Designing an antibody Fv against colicin

A tryptophan flanked by acidic side chains marks a helical patch on the target, a colicin from Pseudomonadota. All structures and effects described here come from computational prediction and may not match real binding.

Target sequence: MRTLPDWLVLCVWHALIGEIYPAIRAIALSLSDDRKLFICYYLDRHPKEFDWDSLEVVATNISASIGKEKISYIDIECKFSMGPIGSLDCFGGFAYCRRQYDLWAQMRQMKLSLKSPAECEYRFCRLLQRNQPAP

Starting Fv: VH: QVQLVQSGSEVKKPGASVTVSCKASGYTFTGRIIHWVRQAPGQGLEWIGWIIPNKGNTNYGQKFEDRVSMTRETSISTAYMELRSLRSDDTAVYYCLTYRYSGPIRNAYWGQGTLVTVSS VL: DIQMTQSPSTLSASVGDRVTITCRASQTVYDQLAWYQQKPGKAPNILIYKASNLENGVPARFSGGGSGTEFTLTISGLQPDDFATYYCQQDVGFPYTFGQGTKVEIK

Predicted structure:
Amino acid sequence: MRTLPDWLVLCVWHALIGEIYPAIRAIALSLSDDRKLFICYYLDRHPKEFDWDSLEVVATNISASIGKEKISYIDIECKFSMGPIGSLDCFGGFAYCRRQYDLWAQMRQMKLSLKSPAECEYRFCRLLQRNQPAP
Amino acid sequence: QVQLVQSGSEVKKPGASVTVSCKASGYTFTGRIIHWVRQAPGQGLEWIGWIIPNKGNTNYGQKFEDRVSMTRETSISTAYMELRSLRSDDTAVYYCLTYRYSGPIRNAYWGQGTLVTVSS
Amino acid sequence: DIQMTQSPSTLSASVGDRVTITCRASQTVYDQLAWYQQKPGKAPNILIYKASNLENGVPARFSGGGSGTEFTLTISGLQPDDFATYYCQQDVGFPYTFGQGTKVEIK
Repeated sequence: MRTLPDWLVLCVWHALIGEIYPAIRAIALSLSDDRKLFICYYLDRHPKEFDWDSLEVVATNISASIGKEKISYIDIECKFSMGPIGSLDCFGGFAYCRRQYDLWAQMRQMKLSLKSPAECEYRFCRLLQRNQPAP
Repeated sequence: QVQLVQSGSEVKKPGASVTVSCKASGYTFTGRIIHWVRQAPGQGLEWIGWIIPNKGNTNYGQKFEDRVSMTRETSISTAYMELRSLRSDDTAVYYCLTYRYSGPIRNAYWGQGTLVTVSS
Repeated sequence: DIQMTQSPSTLSASVGDRVTITCRASQTVYDQLAWYQQKPGKAPNILIYKASNLENGVPARFSGGGSGTEFTLTISGLQPDDFATYYCQQDVGFPYTFGQGTKVEIK
């Protein structure tokens, strides 16, 4: 299993400045032997045209900033997933993961204001109790 | 529905500049890339460059890099392309377009075109 | 720059014919190839994206094939509305480039 090269992670992080929005749970990458970059957004809701448009802008900026000898082609994907981040296919590795601990804290603070406190607490607790990396 | 409406035709002399406007409607202007393409009479299509309206950053074809400027005004959902130091071989119909290559099927949306004629 | 070469440059055909247009890239463009139709005095309209996917609203008589450096656009059962100029385009890298076009004319 190969980790992402540092130059790729830095290139991707630079392109993501100002582009991350709340629905993005994680961003996974892979770089193939023939220099094809794959970028996947994992979203906490079903993808809309906005999500595909946004990721294409990120991909376009990466393509414009880096030579073809390093990245020859960029393919993108947007997926809805509710599973724990630790269970998501990371392909070659994650470039971004939304912090899961803050969801636990918010969930506990807000549970008294929910329409169905027990049901909402169950859903949030179920998502947060799944195995995830510690920060 | 997505619509791109361009400014009217122009007649210019060599050495002058031209600015073509492209007003967008039917989608979030800052969310998509605007490309500029031209077509000389009886010729094929030639890509000039793109602008990403959200940040205003651009990428130009090497042939145009020292003569073209692409800008936008987000408050009126309008993109602009300026071509300087015009020559007779710049005579062409200039198009703005937007499309998304990835994801679910989307039509490429083209402006109606703007004829720029450069003659002495 | 990636050069895109179409053949033939001009094609004479009759209604009902099956026609095939070829597009060749100077280096691999993977599946990142689009086909456009242009009628005189109009902007181009996309027909095919990612080499073989029909754009929404495009008649099923259009089909695309190929990958890498060799691509085809096929029109099965040519209709009067199909007499136009066709362009291929790669969008794997900047600058994006187009084929020189193939004019399909009434025989």

Numbering runs sequentially along each chain. Binder residues are marked HC (heavy chain) or LC (light chain), and unmarked residues belong to the target. Initially, HC CDR3 meets Trp52 and its acidic neighbours Glu49, Asp53 and Glu56. HC CDR1 and CDR2 cover Val57 and Thr60, while the LC gathers around Tyr73 on a strand.

The first candidate is HC G31N/R100N/Y101N/G103F. The glycines graze the helix, HC Arg100 pairs with Asp53, and the HC Tyr101 backbone hydrogen-bonds to Glu56. Following these replacements, predicted binding is reduced. HC Asn31 bonds to Ser54 and HC Phe103 lies against Glu56, Ala59 and Ile74, but the CDR3 asparagines hardly reach the target. The lost polar links may outweigh the gains.

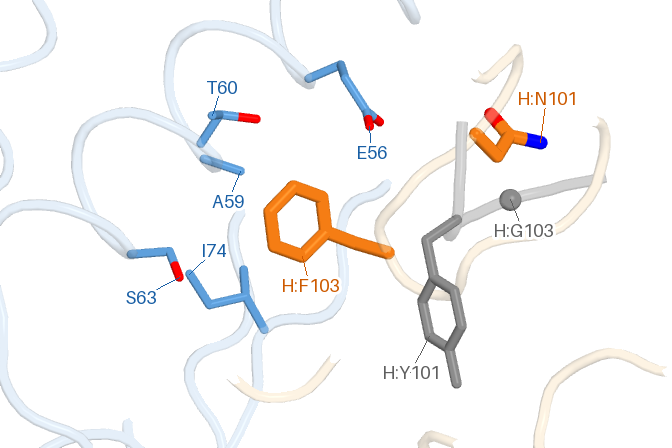
HC G103F and Y101N near Glu56, Ala59 and Ile74, with old side chains gray (overlaid on the new pose), new ones orange and target residues blue. In every panel, a dashed line is a polar contact in that particular model; the text follows the consensus of the predictions, so the two can differ.

LC Q32R replaces a CDR1 glutamine resting on Tyr73. This change is predicted to strengthen binding. The arginine keeps that contact and hydrogen-bonds to the Ile74 backbone, although HC Ser102 loses its bond to Glu56. Greater reach and a positive charge plausibly suit this acidic site. The candidate becomes the working design.

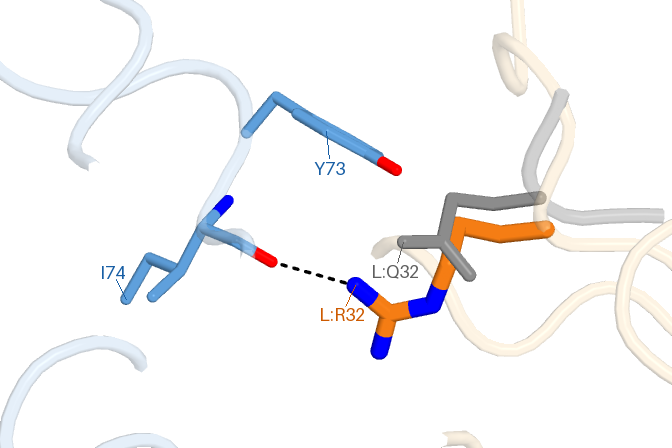
LC Q32R beside Tyr73 and Ile74.

HC G31V/N107T alters a CDR1 glycine that skims Asp53, Ser54 and Val57, and a CDR3 asparagine with no steady contact. The pair probably improves binding, according to the model, and is carried forward. HC Val31 packs against Phe50, while HC Thr107 stays clear. CDR3 also rearranges: HC Tyr101 gains Trp52 and a hydrogen bond to Glu56, HC Arg106 pairs with Glu56, and HC Arg100 leaves Trp52 and Asp53. Either replacement could be responsible.

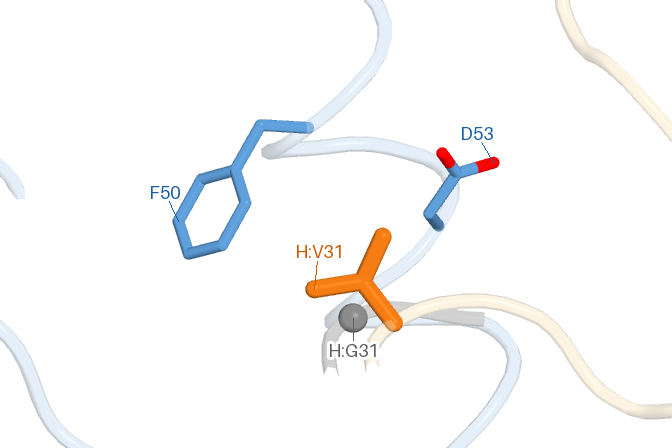
HC G31V near Phe50 and Asp53.

HC R100K exchanges an arginine that now forms a salt bridge with Glu49. Following the replacement, predicted binding is essentially unaltered. Lysine makes the same bridge, suggesting that either positive side chain serves. The working design stays as it is.

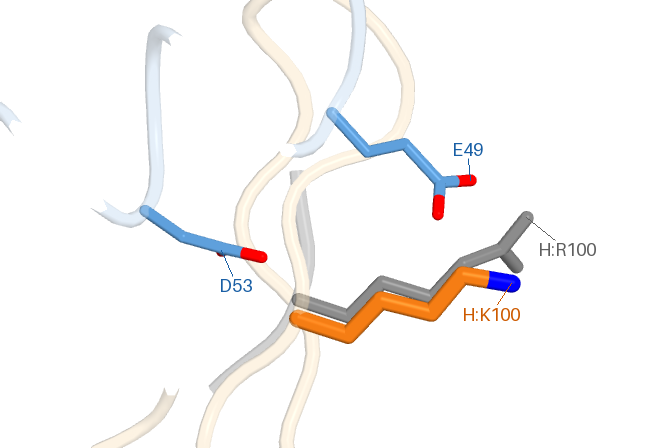
HC R100K near Glu49 and Asp53.

HC G103W puts a large ring where glycine only brushes Trp52. It is predicted to weaken binding and is set aside. The new ring packs against Trp52, but HC Tyr101 loses its hydrogen bond to Glu56. Bulk here may displace a more useful neighbour.

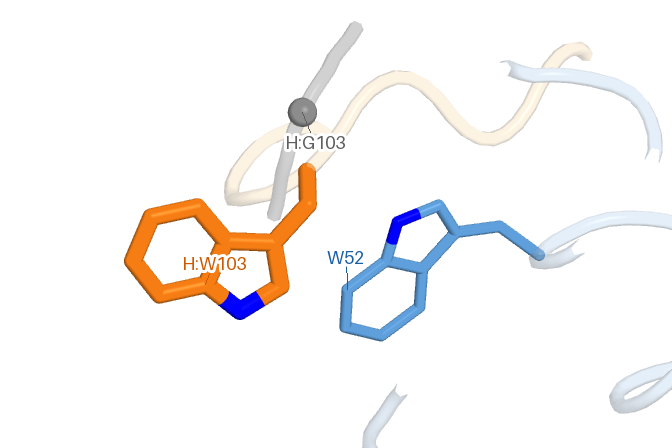
HC G103W beside Trp52.

The next candidate combines HC I33R/R100K/Y101H with LC F94W. HC Ile33 covers Glu56, Val57 and Thr60, HC Arg100 pairs with Glu49, and HC Tyr101 touches Trp52, Glu56 and Ile76. LC Phe94, in CDR3, meets Thr60 and Lys68. In the model, the combination probably impairs binding severely and is dropped. No reliable pose emerges, so contacts cannot explain the result. Since HC R100K is tolerated alone, suspicion falls on the others.

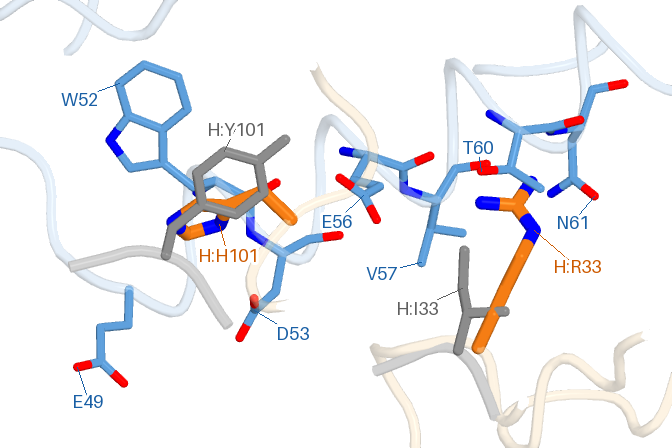
HC Y101H and I33R, overlaid on the earlier pose, near Trp52, Glu56, Val57 and Thr60.

HC R32H/P53I/R100K comes with LC E55I. HC Arg32 in CDR1 bridges to Glu49 and Asp53, HC Arg100 pairs with Glu49, and both CDR2 positions lack steady contacts. Following these replacements, predicted binding is enhanced, giving a new working design. HC His32 hydrogen-bonds to Asp53, HC Lys100 pairs with both acids, and HC Tyr101 adds contact with Asp53. Neither isoleucine engages the target. Histidine may leave lysine room between the acids, though no single replacement can be credited.

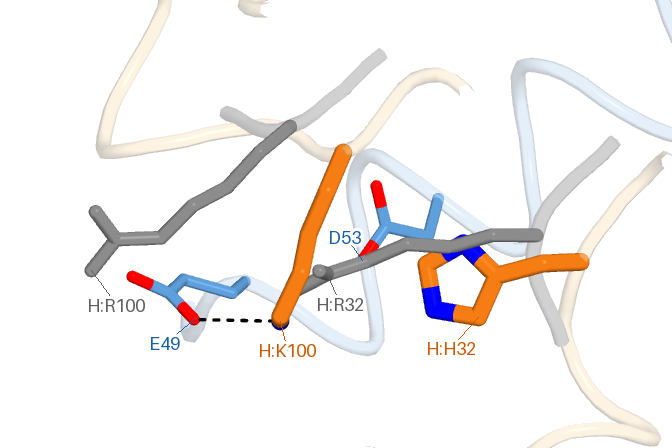
HC R32H and R100K with Glu49 and Asp53.

HC I52T/N54L/S102G accompanies LC F94Y. HC Ile52 in CDR2 rests on Val57, HC Asn54 has no steady partner, and HC Ser102 grazes Glu49. LC Phe94 lies on Thr60 and Ser63, its backbone bonded to Lys68. This set is predicted to weaken binding greatly and is discarded. HC Thr52 still meets Val57, and HC Leu54 and HC Gly102 make only glancing contact. LC Tyr94 pulls away from its partners, perhaps because its hydroxyl fits poorly.

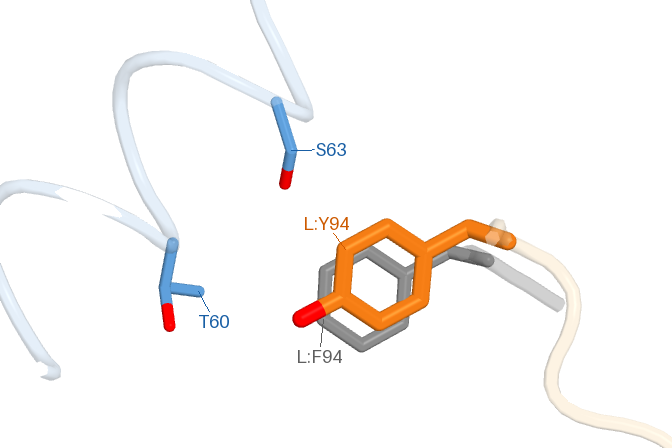
LC F94Y near Thr60 and Ser63.

Another candidate joins HC I33L/I52S to LC D31L/F94Y. Both isoleucines cover Val57, LC Asp31 hydrogen-bonds to Tyr73, and LC Phe94 sits as before. By the prediction, binding is probably much impaired, so the working design stands. HC Leu33 keeps its packing, but HC Ser52 scarcely reaches Val57 and LC Leu31 loses Tyr73. LC Tyr94 now packs against the helix, yet again lacks the Lys68 bond. These losses may add up.

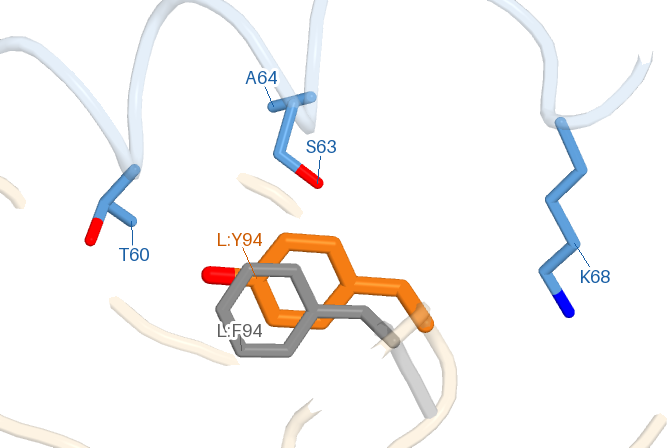
LC F94Y with Thr60, Ser63, Ala64 and Lys68.

HC I33V/Y101F is paired with LC Y30Q/F94L. HC Ile33 and LC Phe94 flank Thr60, HC Tyr101 bonds to Glu56, and LC Tyr30 in CDR1 bonds to Ser72 and the Asp34 backbone. Following these replacements, predicted binding is sharply reduced, and none is kept. HC Phe101 preserves the ring contacts but has no hydroxyl for Glu56. HC Val33 falls short, LC Gln30 turns to Lys36, and LC Leu94 shifts to Ala64. Smaller side chains seem to loosen several patches at once.

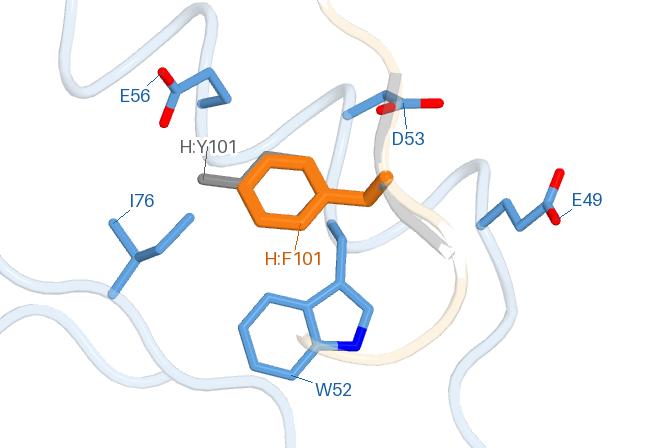
HC Y101F with Trp52, Asp53, Glu56 and Ile76.

HC Y101I/S102T changes the tyrosine spanning Trp52, Asp53, Glu56 and Ile76, and the serine near Glu49. The pair is predicted to weaken binding markedly and is not adopted. HC Ile101 makes just a backbone bond to Glu56, while HC Thr102 bonds to Glu56 and reaches Ile74 and Ile76. These contacts apparently cannot substitute for the ring.

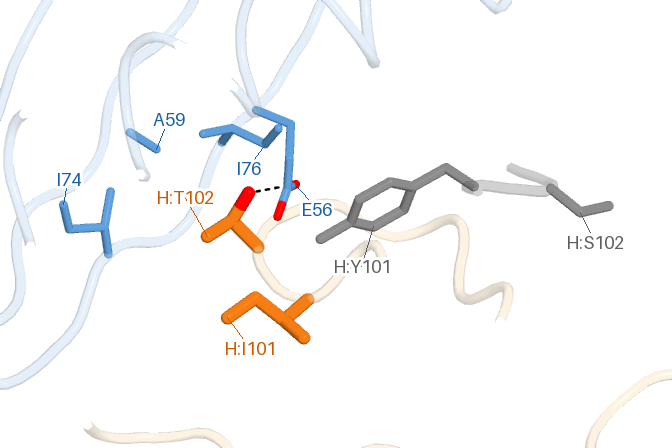
HC Y101I and S102T near Glu56, Ile74 and Ile76, with the old binder overlaid on the new pose.

HC G103S revisits the glycine at the edge of Trp52. It probably makes little difference to computed binding, and glycine stays. Serine touches Trp52 without costing other contacts, which suggests room for a small side chain but little reward.

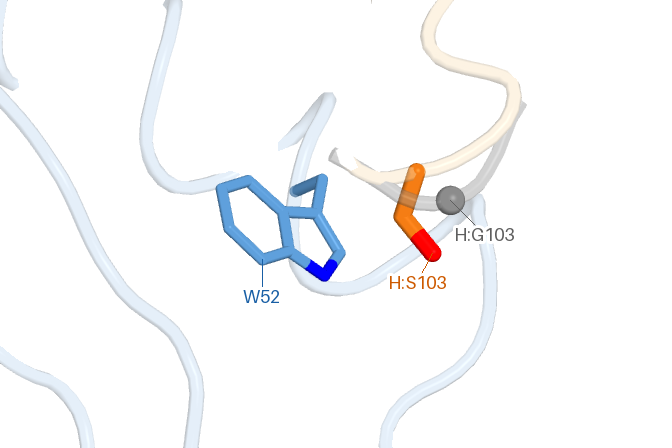
HC G103S beside Trp52.

HC H32N/K100N/Y101N/P104Y replaces residues that hold Asp53, Glu49, Glu56 and Trp52. Following the change, predicted binding is greatly reduced, and the candidate is dropped. HC Asn32 and HC Tyr104 lose contact, HC Asn100 offers Glu49 only a neutral hydrogen bond, and HC Asn101 keeps Trp52 and Asp53 but misses Glu56 and Ile76. LC links to Asp34, Tyr73 and Asp75 also vanish, so the disturbance seems to spread across the interface.

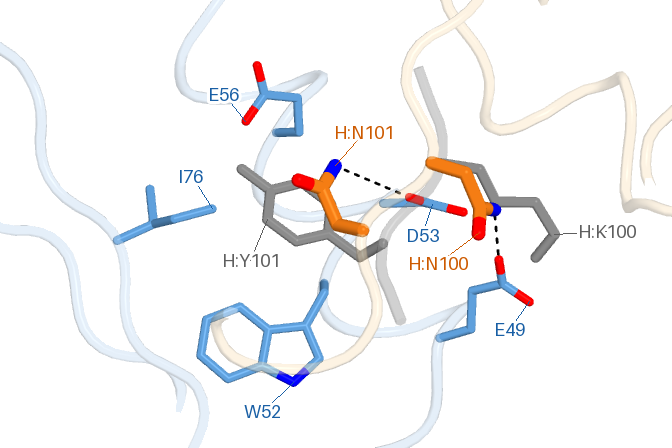
HC Y101N and K100N near Glu49, Trp52, Asp53 and Glu56.

HC P104E replaces a CDR3 proline lying against Trp52. It is predicted to leave binding about as it is, and proline is retained. Glutamate also packs there, but brings its charge close to Glu77. Any repulsion appears small or offset.

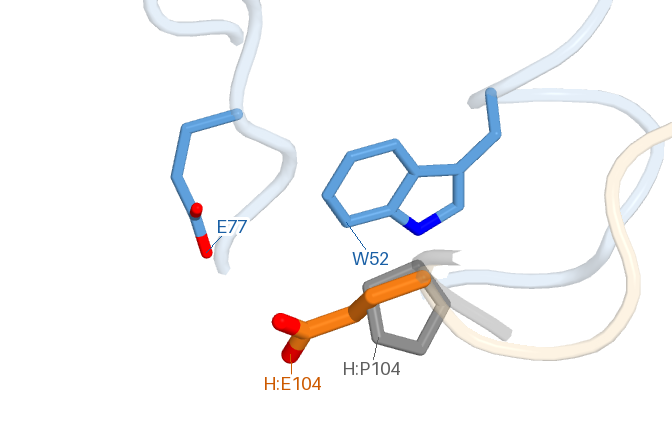
HC P104E near Trp52 and Glu77.

The best design overall carries HC G31V/R32H/P53I/R100K/N107T and LC Q32R/E55I. It is predicted to bind far better than the starting Fv, with a confidently modelled interface.

Final Fv: VH: QVQLVQSGSEVKKPGASVTVSCKASGYTFTVHIIHWVRQAPGQGLEWIGWIIINKGNTNYGQKFEDRVSMTRETSISTAYMELRSLRSDDTAVYYCLTYKYSGPIRTAYWGQGTLVTVSS VL: DIQMTQSPSTLSASVGDRVTITCRASQTVYDRLAWYQQKPGKAPNILIYKASNLINGVPARFSGGGSGTEFTLTISGLQPDDFATYYCQQDVGFPYTFGQGTKVEIK

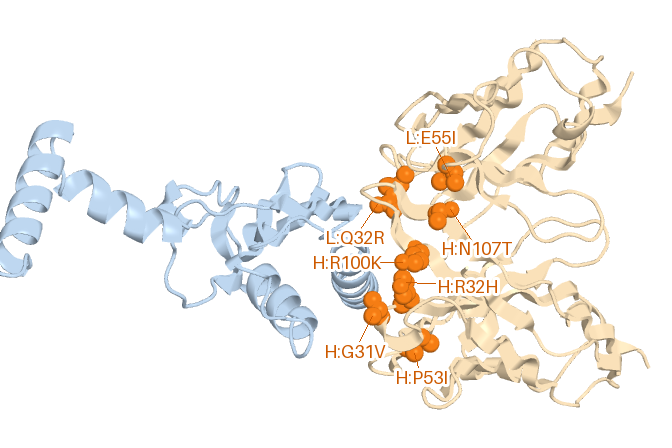
The final complex, with the target pale blue, the binder pale orange and changed side chains as orange spheres.

Against the acidic helix, the predictions favor tyrosine at HC 101, with its ring against Trp52 and Ile76 and its hydroxyl available to Glu56. They favor positive residues at HC 100 and HC 106, and a hydrogen-bond donor such as histidine at HC 32. Nonpolar side chains complete this face: HC Val31 on Phe50, HC Ile33 and HC Ile52 on Val57, and HC Trp50 and LC Phe94 on Thr60. Around Tyr73, the favored arrangement is LC Tyr30, LC Asp31 and LC Arg32, with LC Lys50 paired to Asp75.

The predictions disfavor bulk at HC 103. They also caution against neutralizing HC 100, shrinking the isoleucines, or replacing HC Tyr101 or LC Phe94, although that evidence comes only from combined replacements.